# A minibinder against a Lysobacter DUF4442 protein

A methionine projects from a helix of the target, a DUF4442 domain-containing protein from Lysobacter, close to a strand that is open to backbone pairing. A 67-residue minibinder was varied against this site, each step starting from the best design so far, the incumbent. All structures and effects came from prediction, and nothing was measured in the laboratory.

Target: MRSWHERLLGDLSGSLRRLAFLPEAWRYRIVSTALGRQSRYFRTHRLRIVHIAPGRISIGAANHRSLRNRAGALHAMAASVAGEYAAALVVAQHLPRGARLLVKSVHADFRAPLRGDVQAQACIDPEQIGAACAGAGGRLRVAMKVIDATGKAPVRGHVDVVWSSPSSTQDTGP

Starting binder: MRVYTITVPNVSAVDGERSFDQADRAVARRFPGVDLNDGDEVTITIEYPEDPDADTIEVTVTIVVPD

The predicted pose of the binder on its target:
């Protein structure tokens, strides 16, 4: 029997619809907890969901002492992983149940130190949403940026993702 | 420009603190004067292998520091 977090994340699109009657804070906390149980990086990078929308997901990363670089800014690896999760989730929320998504690469340009707590934001446009909703496998280069406490985005980049259709992953018997 | 490539364990194999520690130590040991903890301008690329096995896979991190 699958755990509650495995069921939730295995059908993210359906789960978000079923949770829509909850206040945002509860909904985001539930999904963040599920991600933390599935992923060490999400948990150890102290990541949380801040916003979920069809074309945009924001992942918060607090500037905790254990995650700071020598300049007092959030460590570059923590910021990069926050961007990775934002990009993965903004696509994954549109995939049919049973589809698999893999991150192939993360690219992040750091132009200035990140000040304070940050939000990693990944965006896709309606054409990209349509490709994910089609359910036929695919790939995307998802734009992402990391916004710091000053409201500026000193980090920008992209994340390359691929996904399979559920039929190609569901019935792989000979 | 200076290009550094290191290998770190995947998310399923280590926690984030160990990944920071490995990357920082590898960069500092291999390339004196480059410190991911220093907040310098850098470009970071993380590449995952084609067929990931979450328990044993290491990922390639490429760090580019402008001159």
């Amino acid at each position: 029997m699958r755990s509650w977090h495995e069921r939730l994340l295995g059908d993210l699109s359906g789960s978000l619809r079923r949770l829509a009657f909850l206040p945002e804070a509860w909904r985001y906390r539930i999904v963040s907890t599920a991600l933390g149980r599935q992923s060490r990086y999400f948990r150890t990078h102290r990541l949380r969901i801040v916003h979920i929308a069809p074309g945009r997901i924001s992942i918060g990363a607090a500037n905790h002492r254990s995650l700071r670089n020598r300049a007092g800014a959030l460590h570059a690896m923590a910021a990069s992983v926050a961007g990775e999760y934002a990009a993965a989730l903004v696509v994954a929320q549109h995939l049919p149940r049973g589809a698999r998504l893999l991150v192939k690469s993360v690219h992040a340009d750091f132009r200035a130190p990140l000040r304070g707590d940050v939000q990693a934001q990944a965006c896709i446009d309606p054409e990209q949403i349509g490709a994910a909703c089609a359910g036929a496998g695919g790939r995307l280069r998802v734009a992402m940026k990391v916004i710091d406490a000053t409201g500026k985005a000193p980090v920008r980049g992209h994340v390359d993702v691929v996904w399979s259709s559920p039929s190609s992953t569901q019935d792989t018997g000979p | 420009m200076r290009v550094y490539t290191i290998t770190v364990p995947n998310v399923s194999a280590v926690d984030g603190e160990r990944s920071f520690d490995q990357a920082d130590r590898a960069v500092a040991r291999r390339f004196p004067g480059v410190d991911l903890n220093d907040g310098d301008e850098v470009t970071i690329t993380i590449e995952y292998p084609e067929d990931p096995d979450a328990d044993t896979i290491e990922v390639t991190v490429t760090i580019v520091v402008p001159d």

Initially, the binder's second strand paired with the target's K104, V106, A108 and F110, while its helix lay against the methionine, M77, and nearby H75.

## The paired strand

Step 1, E47→K, reversed the charge of a binder strand residue that only grazed the target's K104 and S105. Predicted affinity held steady. The lysine was just as peripheral, which probably made its charge unimportant.

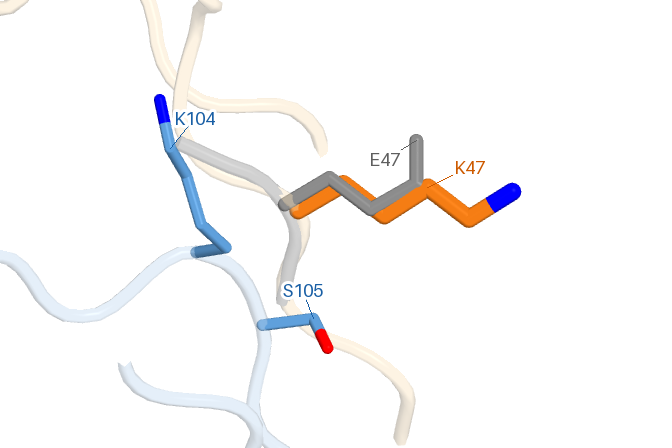
E47→K beside K104 and S105, with the old side chain gray, the new one orange and target residues blue. In every panel, a dashed line is a polar contact in that particular model; only those that persist from model to model count as bonds in the text.

In step 2, E41→Q neutralized a strand glutamate resting against the target's R111. Computed binding was essentially unchanged. The glutamine only brushed F110 and R111, and the binder's V42 lost its packing on F110, so neither original contact seemed decisive.

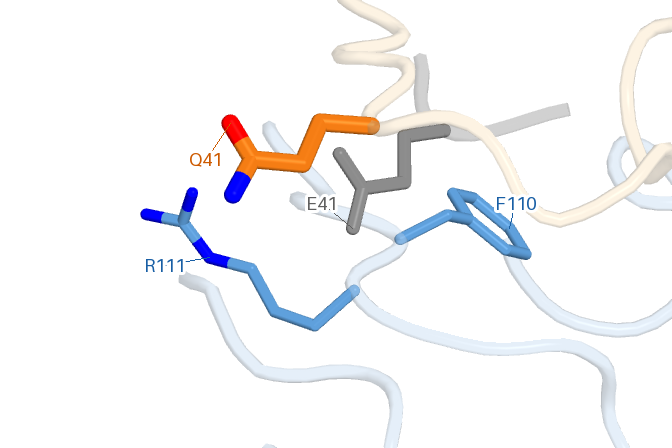
E41→Q near the target's F110 and R111.

## The helix and neighboring loops

Step 3 combined F20→M + N37→R. The helix phenylalanine had packed against the target's H45, L67, H75, M77 and A78, and the loop asparagine against N69 and R70. The pair came out level in the prediction. In a shifted pose, the methionine kept L67 and H75, the arginine approached the like-charged R70, and binder I44 reached target A76. Opposing effects may have canceled.

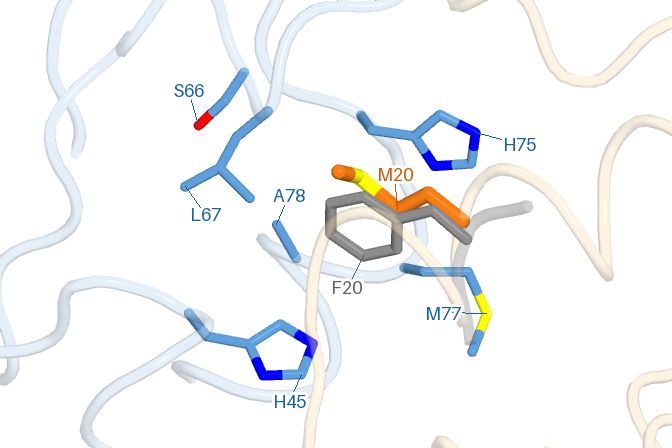
F20→M among the target's H45, S66, L67, H75, M77 and A78.

A13→L, in step 4, enlarged a loop residue that skimmed the target's R40. No predicted gain or loss followed. The leucine merely approached target W4 and Y41, apparently finding nowhere to bury its added bulk.

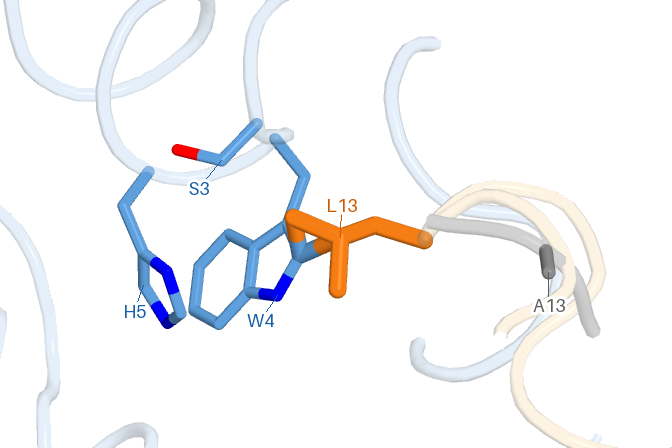
A13→L near the target's S3, W4 and H5, with the old binder laid onto the new pose.

Step 5 made N37→D + I46→V, altering the asparagine against target N69 and R70 and a strand isoleucine that touched M77 and paired with V106. Predicted affinity stayed about the same. The binder shifted, the aspartate made only glancing contacts, and the valine kept the backbone bond but left M77. Binder D24 also lost its hydrogen bond to H75, suggesting some tolerance in these contacts.

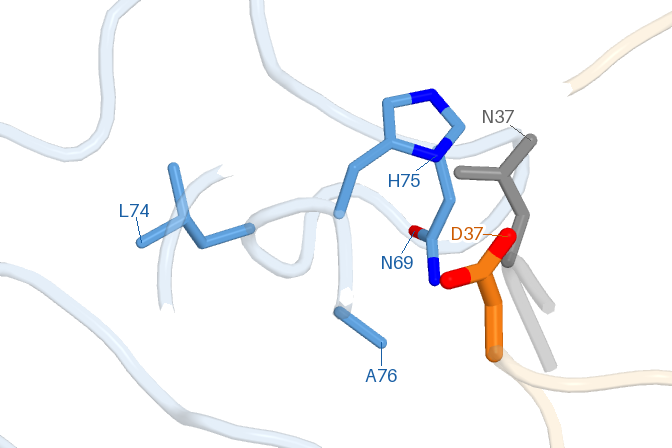
N37→D near the target's N69, L74, H75 and A76, with the old binder laid onto the new pose.

## The strand end and outer loops

Step 6 introduced Y48→S. This binder tyrosine had hydrogen-bonded to the target's E84, packed against E84, V103 and K104, and paired with the K104 backbone. Predicted affinity fell. The serine retained its K104 contacts and bonded to the V103 backbone, but no longer reached E84. The pose moved, and new helix contacts, including a salt bridge from binder E17 to target R40, did not compensate. The tyrosine's broad ring and distant hydroxyl were the likely missing features.

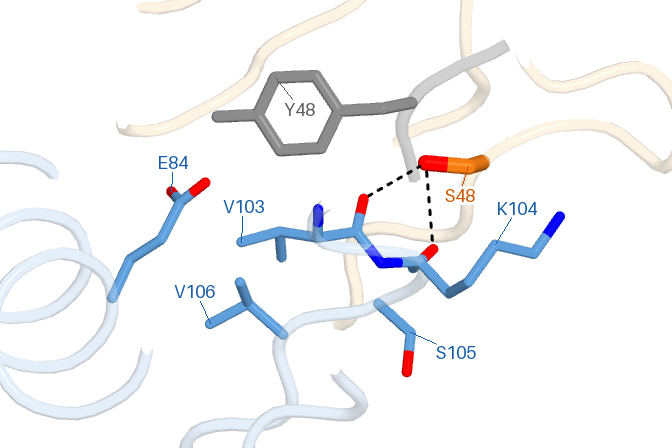
Y48→S beside the target's E84 and V103 through V106.

In step 7, D15→E lengthened a loop residue lying loosely by the target's R40 and Y41. The change was computed to be neutral. The glutamate found no persistent partner, but there had probably been little to lose.

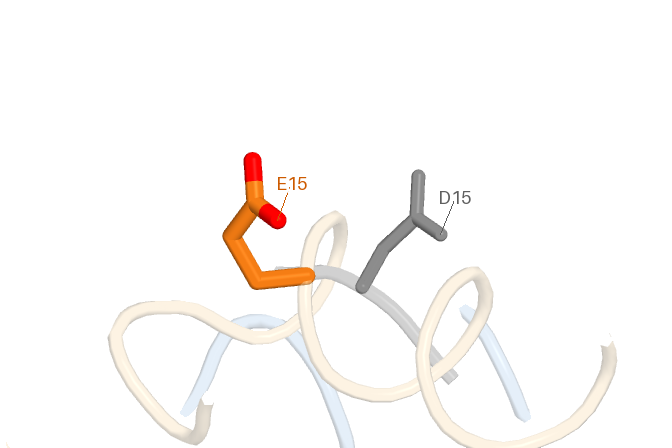
D15→E with the old binder laid onto the new pose and no target residue close enough to draw.

E50→K, in step 8, replaced a loop glutamate that formed a salt bridge with the target's K104. Computed binding hardly moved. The lysine remained at the fringe of K104, and the bridge was gone. Exposed ion pairs often contribute little because water competes for both charges, which may have applied here.

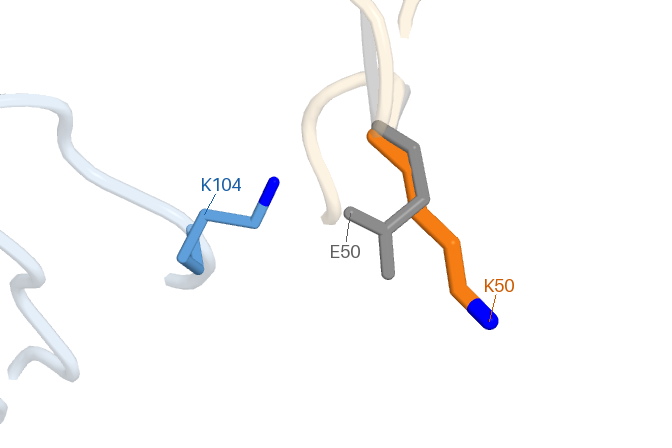
E50→K next to the target's K104.

## The helix face and the region around F110

Step 9 made F20→L alone, replacing the ring that lay against the target's H45, L67, H75, M77 and A78. Predicted affinity rose, and this design became the incumbent. The binder reseated, with the leucine against target Y41 and V81. Binder D24 gained a hydrogen bond to H45 and I44 packed on A76, while N37 lost its packing on N69 and V42 its packing on F110. A compact, branched side chain may have let the helix settle better. The flexible methionine had brought no predicted gain, although N37→R accompanied it.

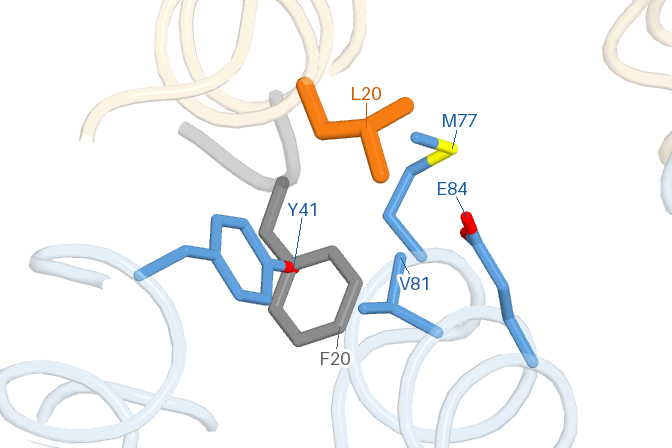
F20→L near the target's Y41, M77, V81 and E84, with the old binder laid onto the new pose.

Step 10 tried L36→F + I57→M in the binder's loops. The leucine had grazed the target's N69 and A71, and the isoleucine had no lasting target contact. The prediction placed the pair even with the incumbent. The phenylalanine only skirted A76, F110 and P113, and the methionine stayed out of contact, so apparently neither added useful packing.

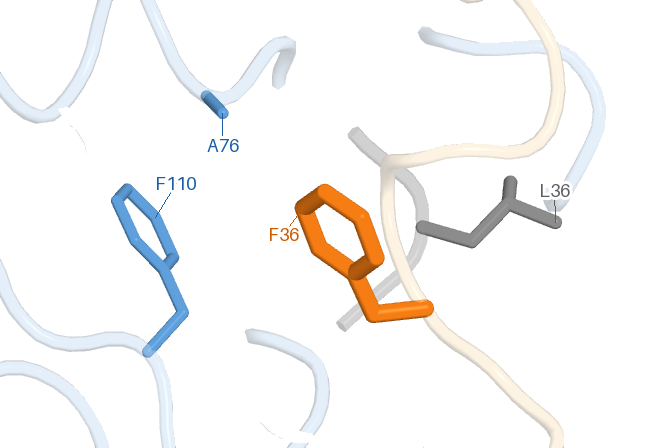
L36→F near the target's A76 and F110, with the old binder laid onto the new pose.

Step 11 joined V14→T + V42→L. Loop residue V14 had no regular partner, and strand residue V42 now held the target's F110 only through the backbone. Computed binding went up sharply, and both changes were carried forward. The leucine added packing on F110, while the threonine lightly touched target R40, Y41 and T44. The pose shifted again: the binder's G16 backbone bonded to T44 and its E17 to S66, while the L20–Y41 and D24–H45 contacts disappeared. Leucine's longer reach and the newly anchored helix start were both plausible causes, but neither change was tested alone.

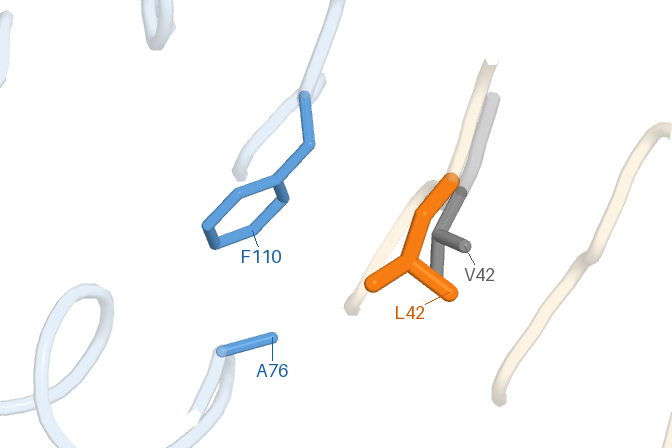
V42→L beside the target's A76 and F110.

In step 12, N37→S shortened the loop asparagine, which by then both hydrogen-bonded to and packed against the target's N69. The result was a predicted gain and a new incumbent. The serine kept the packing without that bond, and binder D35 now packed on R70. A small, neutral residue may have let the loops fit more closely. Arginine and aspartate had shown no such predicted benefit, though both were tried with other changes on the starting design.

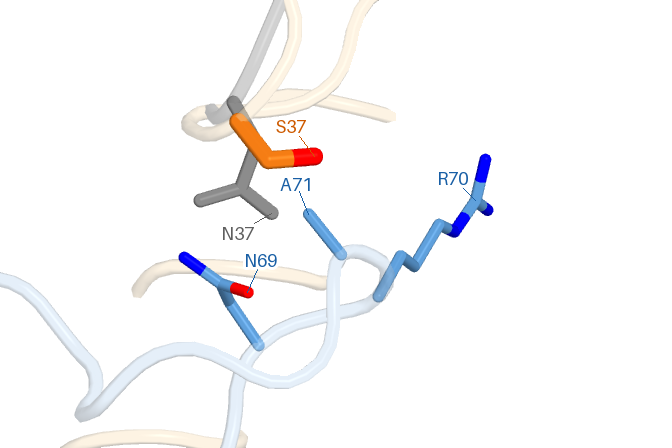
N37→S beside the target's N69, R70 and A71.

## The start of the helix

S19→L, in step 13, enlarged a helix serine that lay just within reach of the target's Y41, H45 and M77. It was computed to be strongly unfavorable. The leucine did pack against Y41 and M77, and binder I46 regained M77, but D35 lost its packing on R70. These contacts did not explain so large a drop; the bulk may have disturbed the seating of the helix.

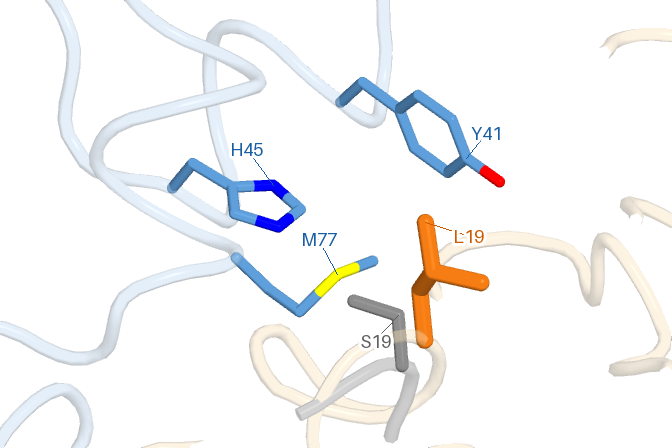
S19→L facing the target's Y41, H45 and M77.

Step 14 combined E17→F + D40→W. The helix glutamate had hydrogen-bonded to and rested on the target's S66, while the strand aspartate brushed F110, R111 and A112. This design came out behind in the prediction. The phenylalanine packed on target T44, S66 and L67 and the tryptophan on P113, but the S66 hydrogen bond was lost. Trading a polar bond for rings at the rim may have been costly, though the two changes could not be separated.

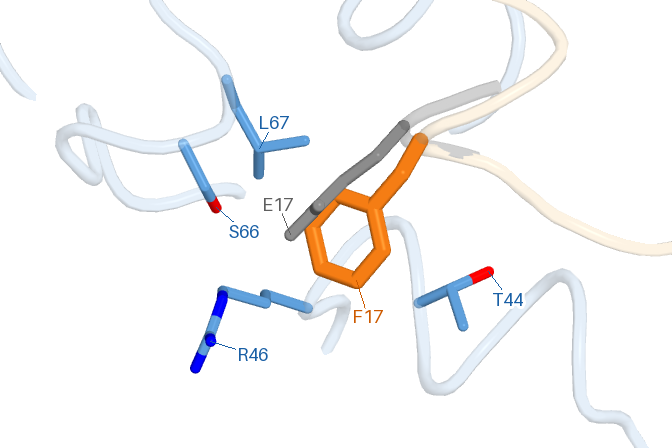
E17→F among the target's T44, R46, S66 and L67.

## The middle of the strand

Step 15, T45→L, replaced a binder threonine that hydrogen-bonded to the target's H107. Predicted affinity was much as before. The leucine made only slight contact with V106 and H107, suggesting that the bond was dispensable.

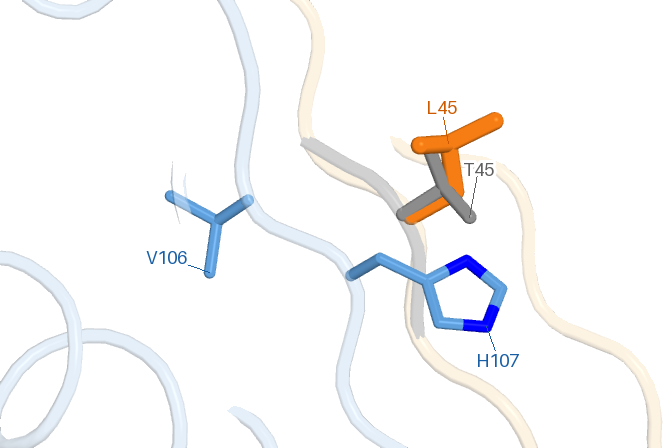
T45→L beside the target's V106 and H107.

In step 16, I44→V trimmed a strand residue that packed on the target's A76 and F110 and paired with A108. Computed binding stayed level. The valine lost A76 but kept the F110 packing and the backbone bond, which probably sufficed.

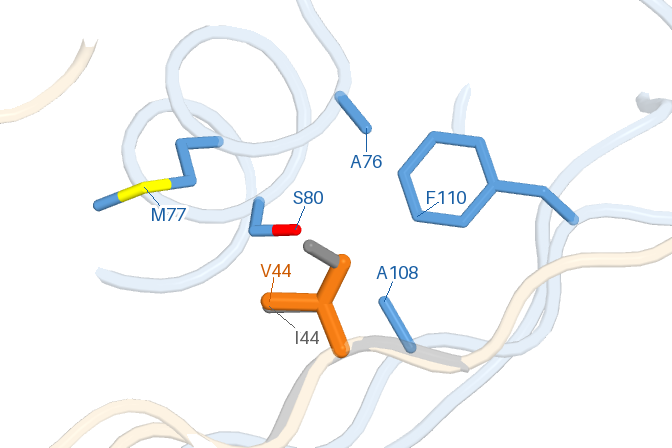
I44→V among the target's A76, M77, S80, A108 and F110.

## The interface as a whole

The best design was that of step 12, carrying V14→T + F20→L + N37→S + V42→L. It came out far ahead of the start in the prediction, with a confidently modeled interface.

Final binder: MRVYTITVPNVSATDGERSLDQADRAVARRFPGVDLSDGDELTITIEYPEDPDADTIEVTVTIVVPD

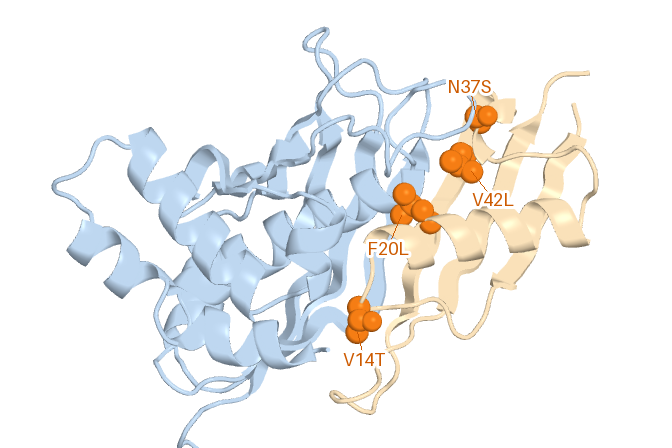
The final complex, with the target pale blue, the binder pale orange and side chains that differ from the start as orange spheres.

The predictions favored a binder strand paired through positions 42, 44, 46 and 48 with the target's F110, A108, V106 and K104. They supported aliphatic side chains at 42 and 44 to cover F110, with leucine at 42 accompanied by threonine at 14, and a tyrosine at 48 to reach E84. On the helix they preferred leucine at 20, which finally lay against target L67, H75 and M77, a small residue at 19, and probably a polar partner for S66 at 17. In the loop, serine suited position 37 beside target N69, with binder D35 forming a salt bridge to R70.

Charge changes at binder positions 41, 47 and 50 made little computed difference. The predictions argued against shrinking Y48 to serine, against placing aromatics at 17 and 40 together, and most strongly against leucine's bulk at 19, even though it added contacts.